Interviewer: What surface does this minibinder cover on its target, a PadR family DNA-binding transcriptional regulator from Alicyclobacillaceae?

The target sequence is: MAKDTSLPGKQNRHLPAFILLFLSKEDTHGGALWNRMNEMMPANWGIDSGAVYRVLRDLEERQCVTSYWNTEDTGPAKRIYHITPIGLDELKMWYEDICLRKKNLDFFIHEYESLNRIHEFNGETKE

The 63-residue binder starts as: SPEEEEIARLKEELRETADRVYKAKGFSEEEREKYIKDLAAEVDGMSPAEIRKFTRDFVKANQ

Co-folded model of the target and the binder:
């Protein structure tokens, strides 16, 4: 079944935050990160795997992560990423920013729900 | 552009190299296609120099 709603600006704004979060729990490769993102995100927020790798490259350039080739598994050699202390600092900054954004989103939801009460009150006529 | 043509050539070289490496390791055709698709995503947006380095590192890691 296709969902019919779409809004402009399907954004990967918090993609770096989630990547750092997952790496803070486990060193892993970009494919696994992409899978985790898709499992946890709404289905209508498609994240292409290239976007994950572009974020990883940016994080590595800024020294928020390091990487190495893991060649000891029976599968293909994979590039494993590891979060650094600099990356942990950035993750904390993301957490604080997300907390503020959540507060603003909660305000929006509350105000929207109040519109229903206003419209019910204004539109209701009783004798 | 000449750079876009070079990038395309380097990506194809990586694909062919990865297929040979994965075939030598005994991966099935289905597995190789999956792993090569992931490599393609990994190098997307790289410069020619970056792709050359990635490919060298990939080969070395799989020796």

Designer: It covers a helical patch carrying the target's S49, Y53 and R57, a strand bearing W69, and a loop containing G75 and P76. The binder's second helix lies against the patch, its third covers the tryptophan, and its Y22, F27 and Y35 gather around the proline. All structures here are modeled, so read every effect on binding as a prediction rather than a measurement.

Interviewer: How does the candidate E42L/M46R fare?

Designer: It ranks far worse than the start. Binder E42 originally touches target Y53, and M46, in the following loop, rests against target R57. The candidate cannot be placed reliably, so repulsion between the new arginine and R57 is only a possibility.

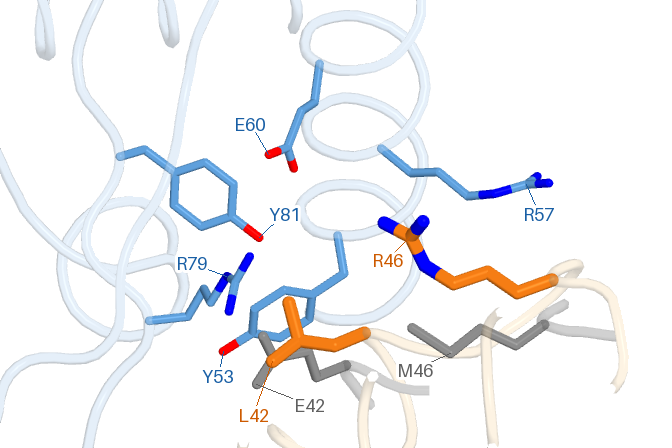
E42L/M46R is shown with old side chains gray, new ones orange, and target residues, including Y53 and R57, blue. Throughout, dashed lines are the polar contacts of just the one model drawn; a bond that most other predictions lack is treated as absent in the text.

Interviewer: What about A41G/F58Y, in helices 2 and 3?

Designer: It ranks about level, so the parent stays. Without its methyl group, binder position 41 only grazes target S49, G50 and Y53. The new tyrosine meets target W69 as phenylalanine does, and binder N62 gains contact with target A77. Small losses and gains may cancel.

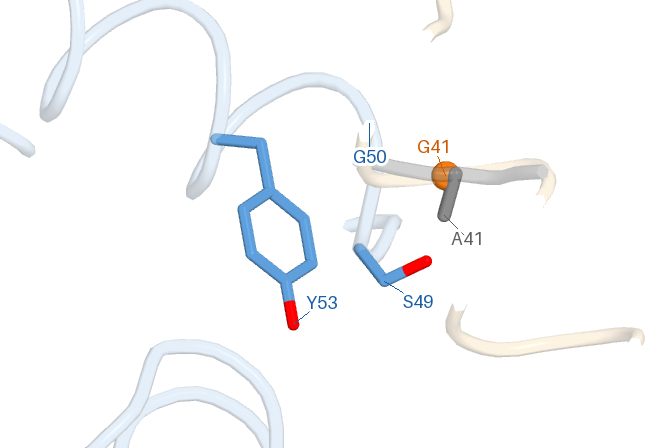
A41G is shown beside target S49, G50 and Y53.

Interviewer: And the pairing Y22L/A41G?

Designer: That comes out behind in the prediction. Leucine in helix 1 still reaches target P76, and binder Y35 gains a hydrogen bond to the target's A77 backbone, but glycine again thins the contact at 41. Aromatic faces suit proline rings, so losing the tyrosine may be the cost.

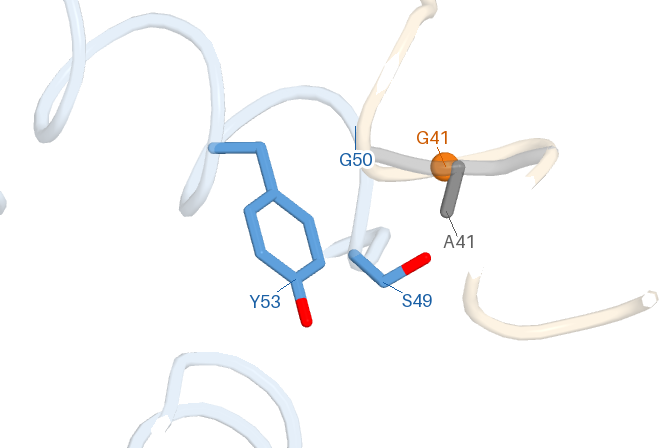
A41G appears with target S49, G50 and Y53.

Interviewer: What does F27I/D57E do?

Designer: It ranks better and becomes the parent. Isoleucine in the binder's first loop keeps contact with target P76. In helix 3, glutamate adds a hydrogen bond to target W69, plausibly because it reaches farther than aspartate. Binder N62 also meets target A77. Neither mutation can be credited alone.

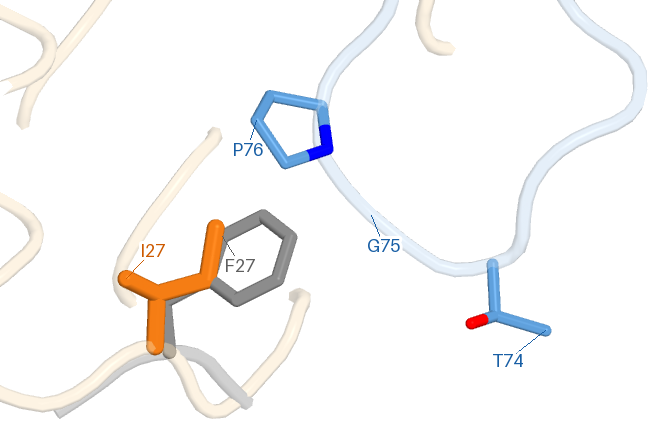
F27I is shown near target T74, G75 and P76.

Interviewer: How about I27Y/A41L/A61P?

Designer: It is computed to be strongly unfavorable, with no dependable bound arrangement. In the parent, these positions touch target P76, the S49 and Y53 pair, and W69, respectively. Leucine may crowd a space suited to alanine, while proline could distort helix 3.

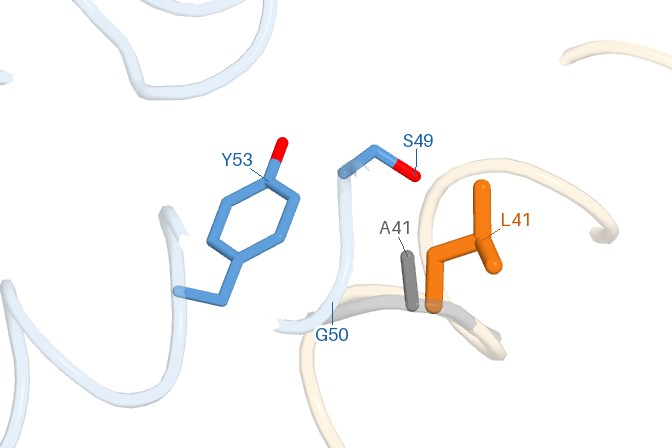
A41L appears beside target S49, G50 and Y53.

Interviewer: Where does Y22F/A24K/Y35E land?

Designer: It comes out ahead in the prediction, and all three carry forward. Binder E35, in helix 2, keeps contact with target P76 and adds a salt bridge to target K78, a plausible source of the gain. Binder F22 holds P76 without a hydroxyl, while position 24 makes no lasting contact before or after. Binder K25 also gains a hydrogen bond to the target's G75 backbone.

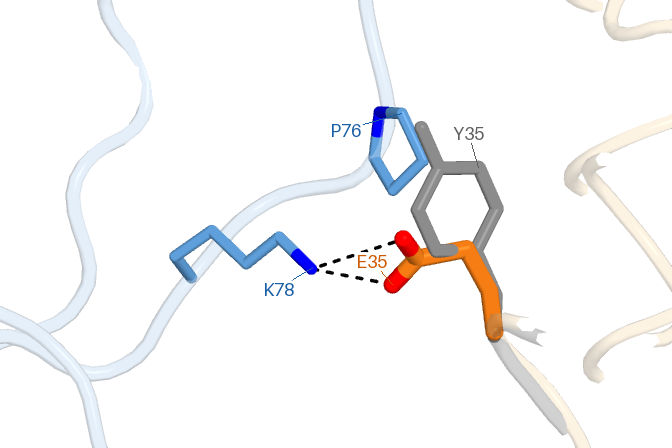
Y35E is shown with target P76 and K78.

Interviewer: What happens with I27F/D38M/E57D?

Designer: This candidate ranks far worse. Phenylalanine retains the loop contacts, but methionine in helix 2 cannot keep aspartate's hydrogen bond to target Y53, and shortening binder E57 removes its bond to target W69. The binder's K25 and M46 also lose their contacts. Surface contact alone apparently cannot replace those polar interactions.

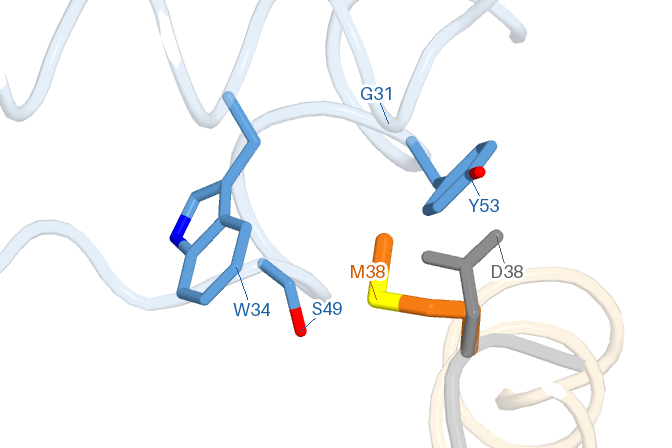
D38M appears among target G31, W34, S49 and Y53.

Interviewer: And I27V/A61Y?

Designer: The pair is computed to be unfavorable. Tyrosine in helix 3 touches target T71 as well as W69, but the smaller valine loses target G75. Binder K25 loses its hydrogen bond and E35 leaves target P76, suggesting a looser hold on that loop.

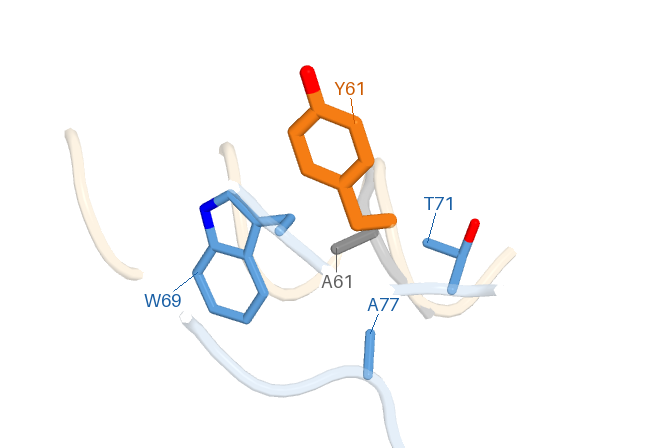
A61Y is shown near target W69, T71 and A77.

Interviewer: What comes of E35F/E42Q, both in helix 2?

Designer: It ranks worse. Glutamine preserves the contact with target Y53 and the backbone hydrogen bond to target R57. Phenylalanine still meets target P76 but cannot form the salt bridge to K78, which seems the likelier cost. Binder K25 and I27 also let go of target G75.

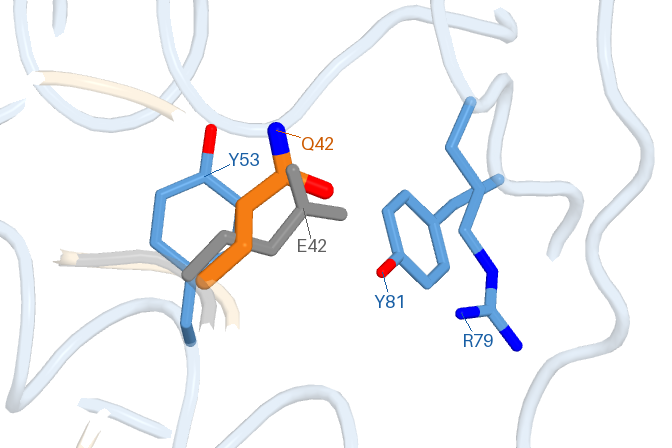
E42Q appears with target Y53, R79 and Y81.

Interviewer: How does I27F/D44E/N62F compare?

Designer: It falls far behind in the prediction, and its placement is uncertain. In the parent, binder I27 touches target G75 and P76, D44 forms a salt bridge with target R54, and N62 hydrogen-bonds to the target's A77 backbone. Phenylalanine's side chain cannot make that bond, and glutamate may misplace the charge, but the cause is unresolved.

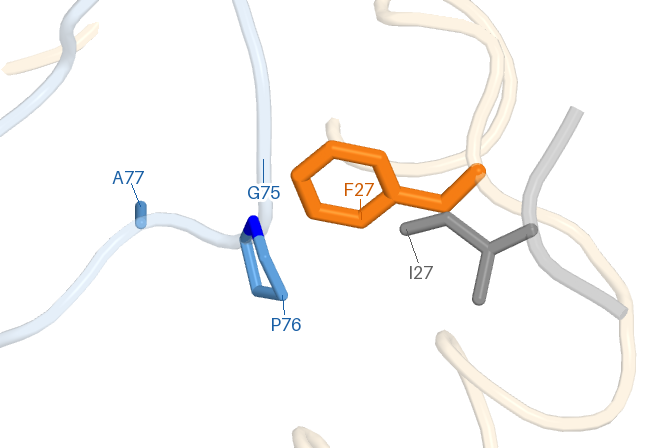
I27F is shown beside target G75, P76 and A77.

Interviewer: What about E31R/E42Q?

Designer: The ranking is essentially unchanged, and the parent stays. Arginine in helix 2 settles against target P76, which binder E31 only brushes, while glutamine again preserves the contacts at 42. The added contact brings no evident benefit in this pairing.

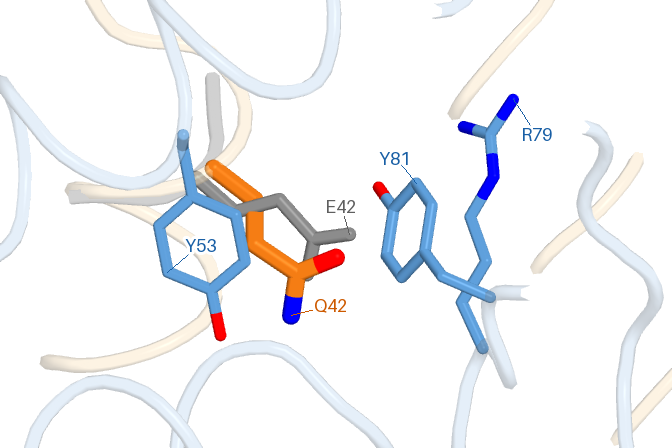
E42Q is drawn near target Y53, R79 and Y81.

Interviewer: And A41V/D44G?

Designer: That is computed to be unfavorable. Valine retains alanine's contacts with target S49 and Y53. Glycine in the binder's second loop, however, loses both the salt bridge to target R54 and the backbone hydrogen bond to target R57, and binder M46 leaves R57 too. Releasing these arginines probably contributes.

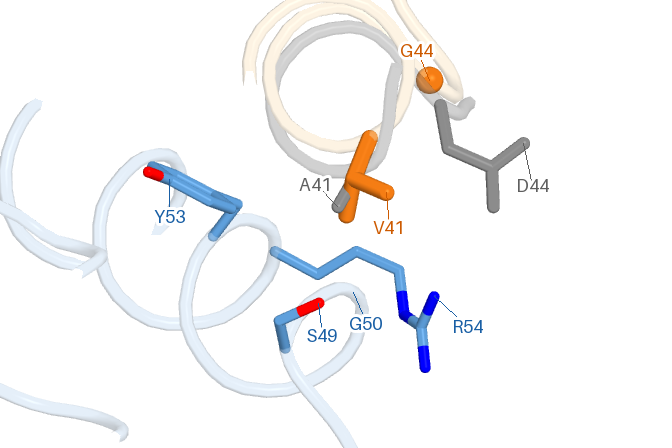
A41V/D44G appears with target S49, G50, Y53 and R54.

Interviewer: How does E42Q/F58A fare?

Designer: It ranks better and becomes the parent. Glutamine keeps the same partners, alanine still touches target W69 despite losing the ring, and binder E31 now rests against target P76. Less bulk at 58 might let the binder settle more comfortably, but the contacts do not clearly explain the gain, and F58A is not isolated.

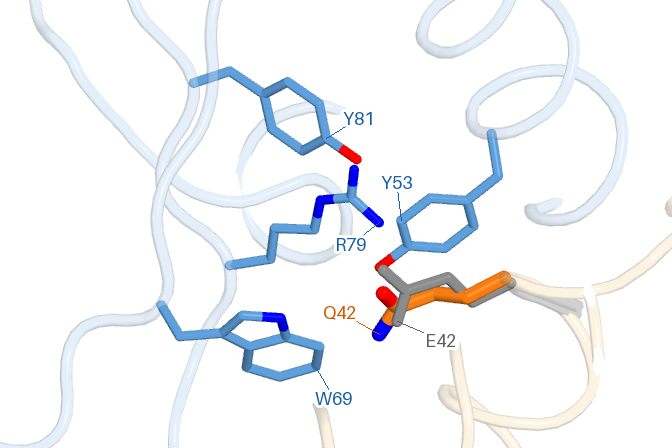
E42Q is shown among target Y53, W69, R79 and Y81.

Interviewer: What does E57M/A58P do in helix 3?

Designer: It ranks far worse, with no trustworthy model of the complex. Both parent residues lie against target W69. Proline lacks the backbone hydrogen that a helix needs, so it may disrupt this surface, although methionine could contribute too.

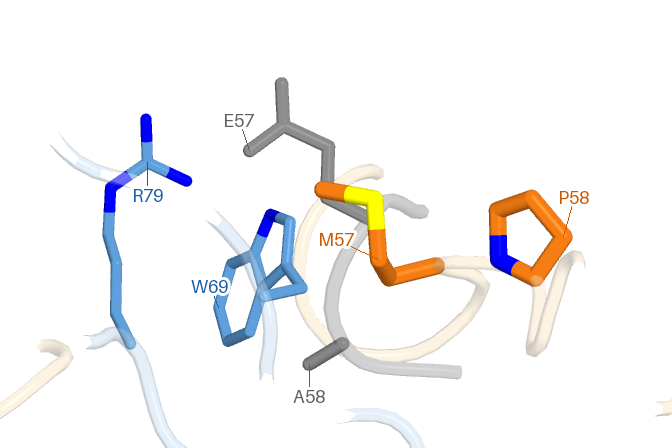
E57M/A58P appears beside target W69 and R79.

Interviewer: Where does F22V/D44G come out?

Designer: Behind the parent in the prediction. Valine still touches target P76, though with no aromatic face to offer. Glycine keeps the backbone bond to target R57 this time, but loses target G50 and the R54 salt bridge. Binder K25 trades its hydrogen bond for simple contact, and I27 and E31 each lose a loop contact, so both regions may suffer.

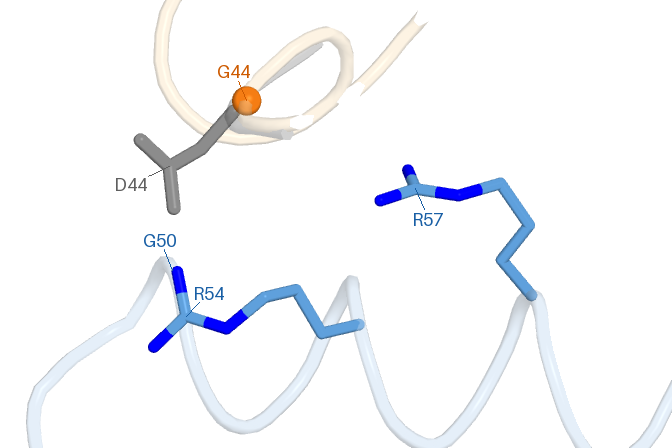
D44G is shown with target G50, R54 and R57.

Interviewer: How about F22L/E35K?

Designer: It is computed to be unfavorable. Both positions still touch target P76, but lysine exchanges the salt bridge to target K78 for a hydrogen bond to the A77 backbone. That fits a preference for negative charge at binder position 35, though losing the ring at 22 may also matter.

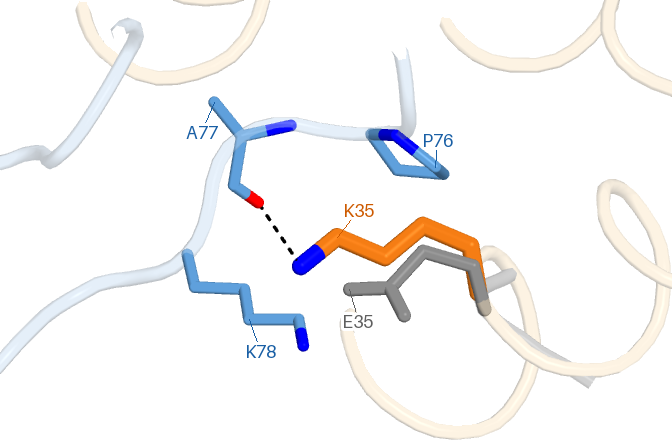
E35K appears near target P76, A77 and K78.

Interviewer: And K25Y/F54V?

Designer: The candidate comes out far behind, without a reliable predicted placement. The parent's K25 bonds to the target's G75 backbone, and its F54 lies against target W69. Tyrosine may not reproduce that bond, and valine offers less hydrophobic surface and suits helices poorly. Either could be responsible.

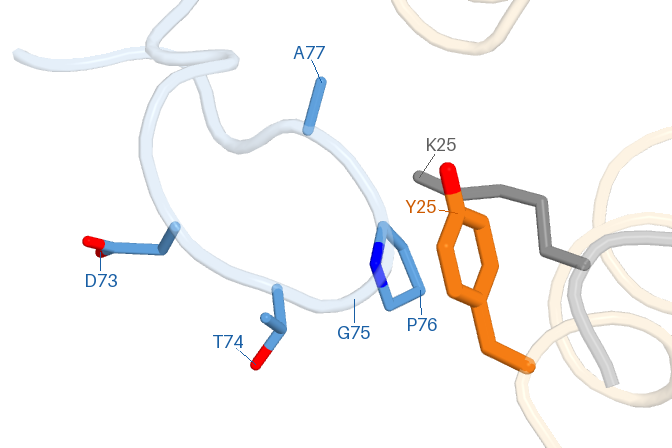
K25Y is shown along the target loop from D73 to A77.

Interviewer: What happens with F54R/E57D/A61S?

Designer: It ranks far worse. All three helix 3 positions still touch target W69, but the binder's new arginine sits close to target R79. Repulsion between them, along with a more polar covering for the tryptophan, could explain the drop.

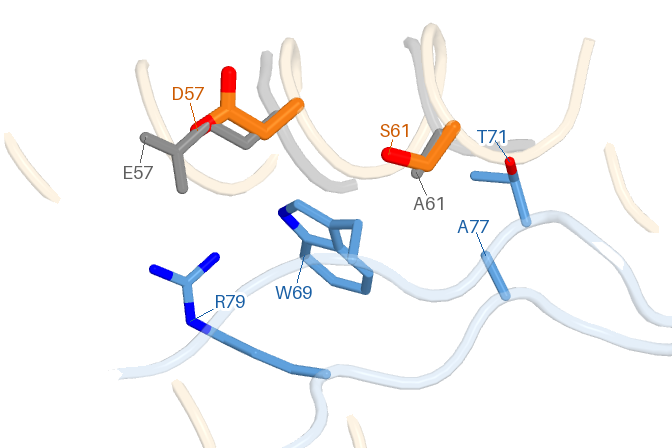
A61S and E57D appear with target W69, T71, A77 and R79.

Interviewer: Which design is best overall?

Designer: The one carrying Y22F/A24K/F27I/Y35E/E42Q/D57E/F58A. It ranks far better than the start, and its interface is predicted with confidence.

Its sequence is: SPEEEEIARLKEELRETADRVFKKKGISEEEREKEIKDLAAQVDGMSPAEIRKFTREAVKANQ

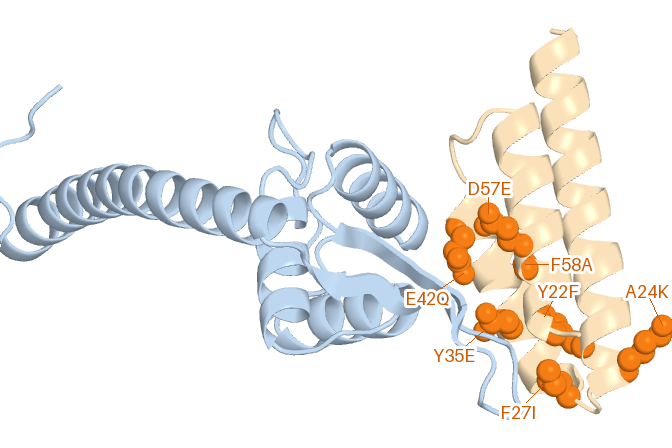
The whole final complex shows the target in pale blue and the binder in pale orange, with side chains that differ from the start as orange spheres.

Interviewer: What does this target want from a binder?

Designer: Because the mutations come in groups, individual preferences are inferences. Around the target's G75 and P76, the predictions favor a binder with an aromatic ring at 22, isoleucine at 27, and a lysine at 25 that can bond to the backbone. They also favor glutamate at 35, opposite target K78.

Against the target's helical patch, they favor aspartate at binder position 38 to hydrogen-bond with Y53, and aspartate at 44 to pair with R54. A small alanine suits binder position 41, while either glutamine or glutamate serves at 42, with M46 resting on target R57.

Over target W69, the favored binder has phenylalanine at 54, glutamate at 57 and alanines at 58 and 61, with N62 bonding to the target's A77 backbone. The hydrogen bond from binder E57 is absent in the best design, although the contact remains. The predictions argue against proline in helix 3, glycine at 44, extra bulk at 41, aromatic rings at 27, and positive charges facing the target's R57, K78 or R79.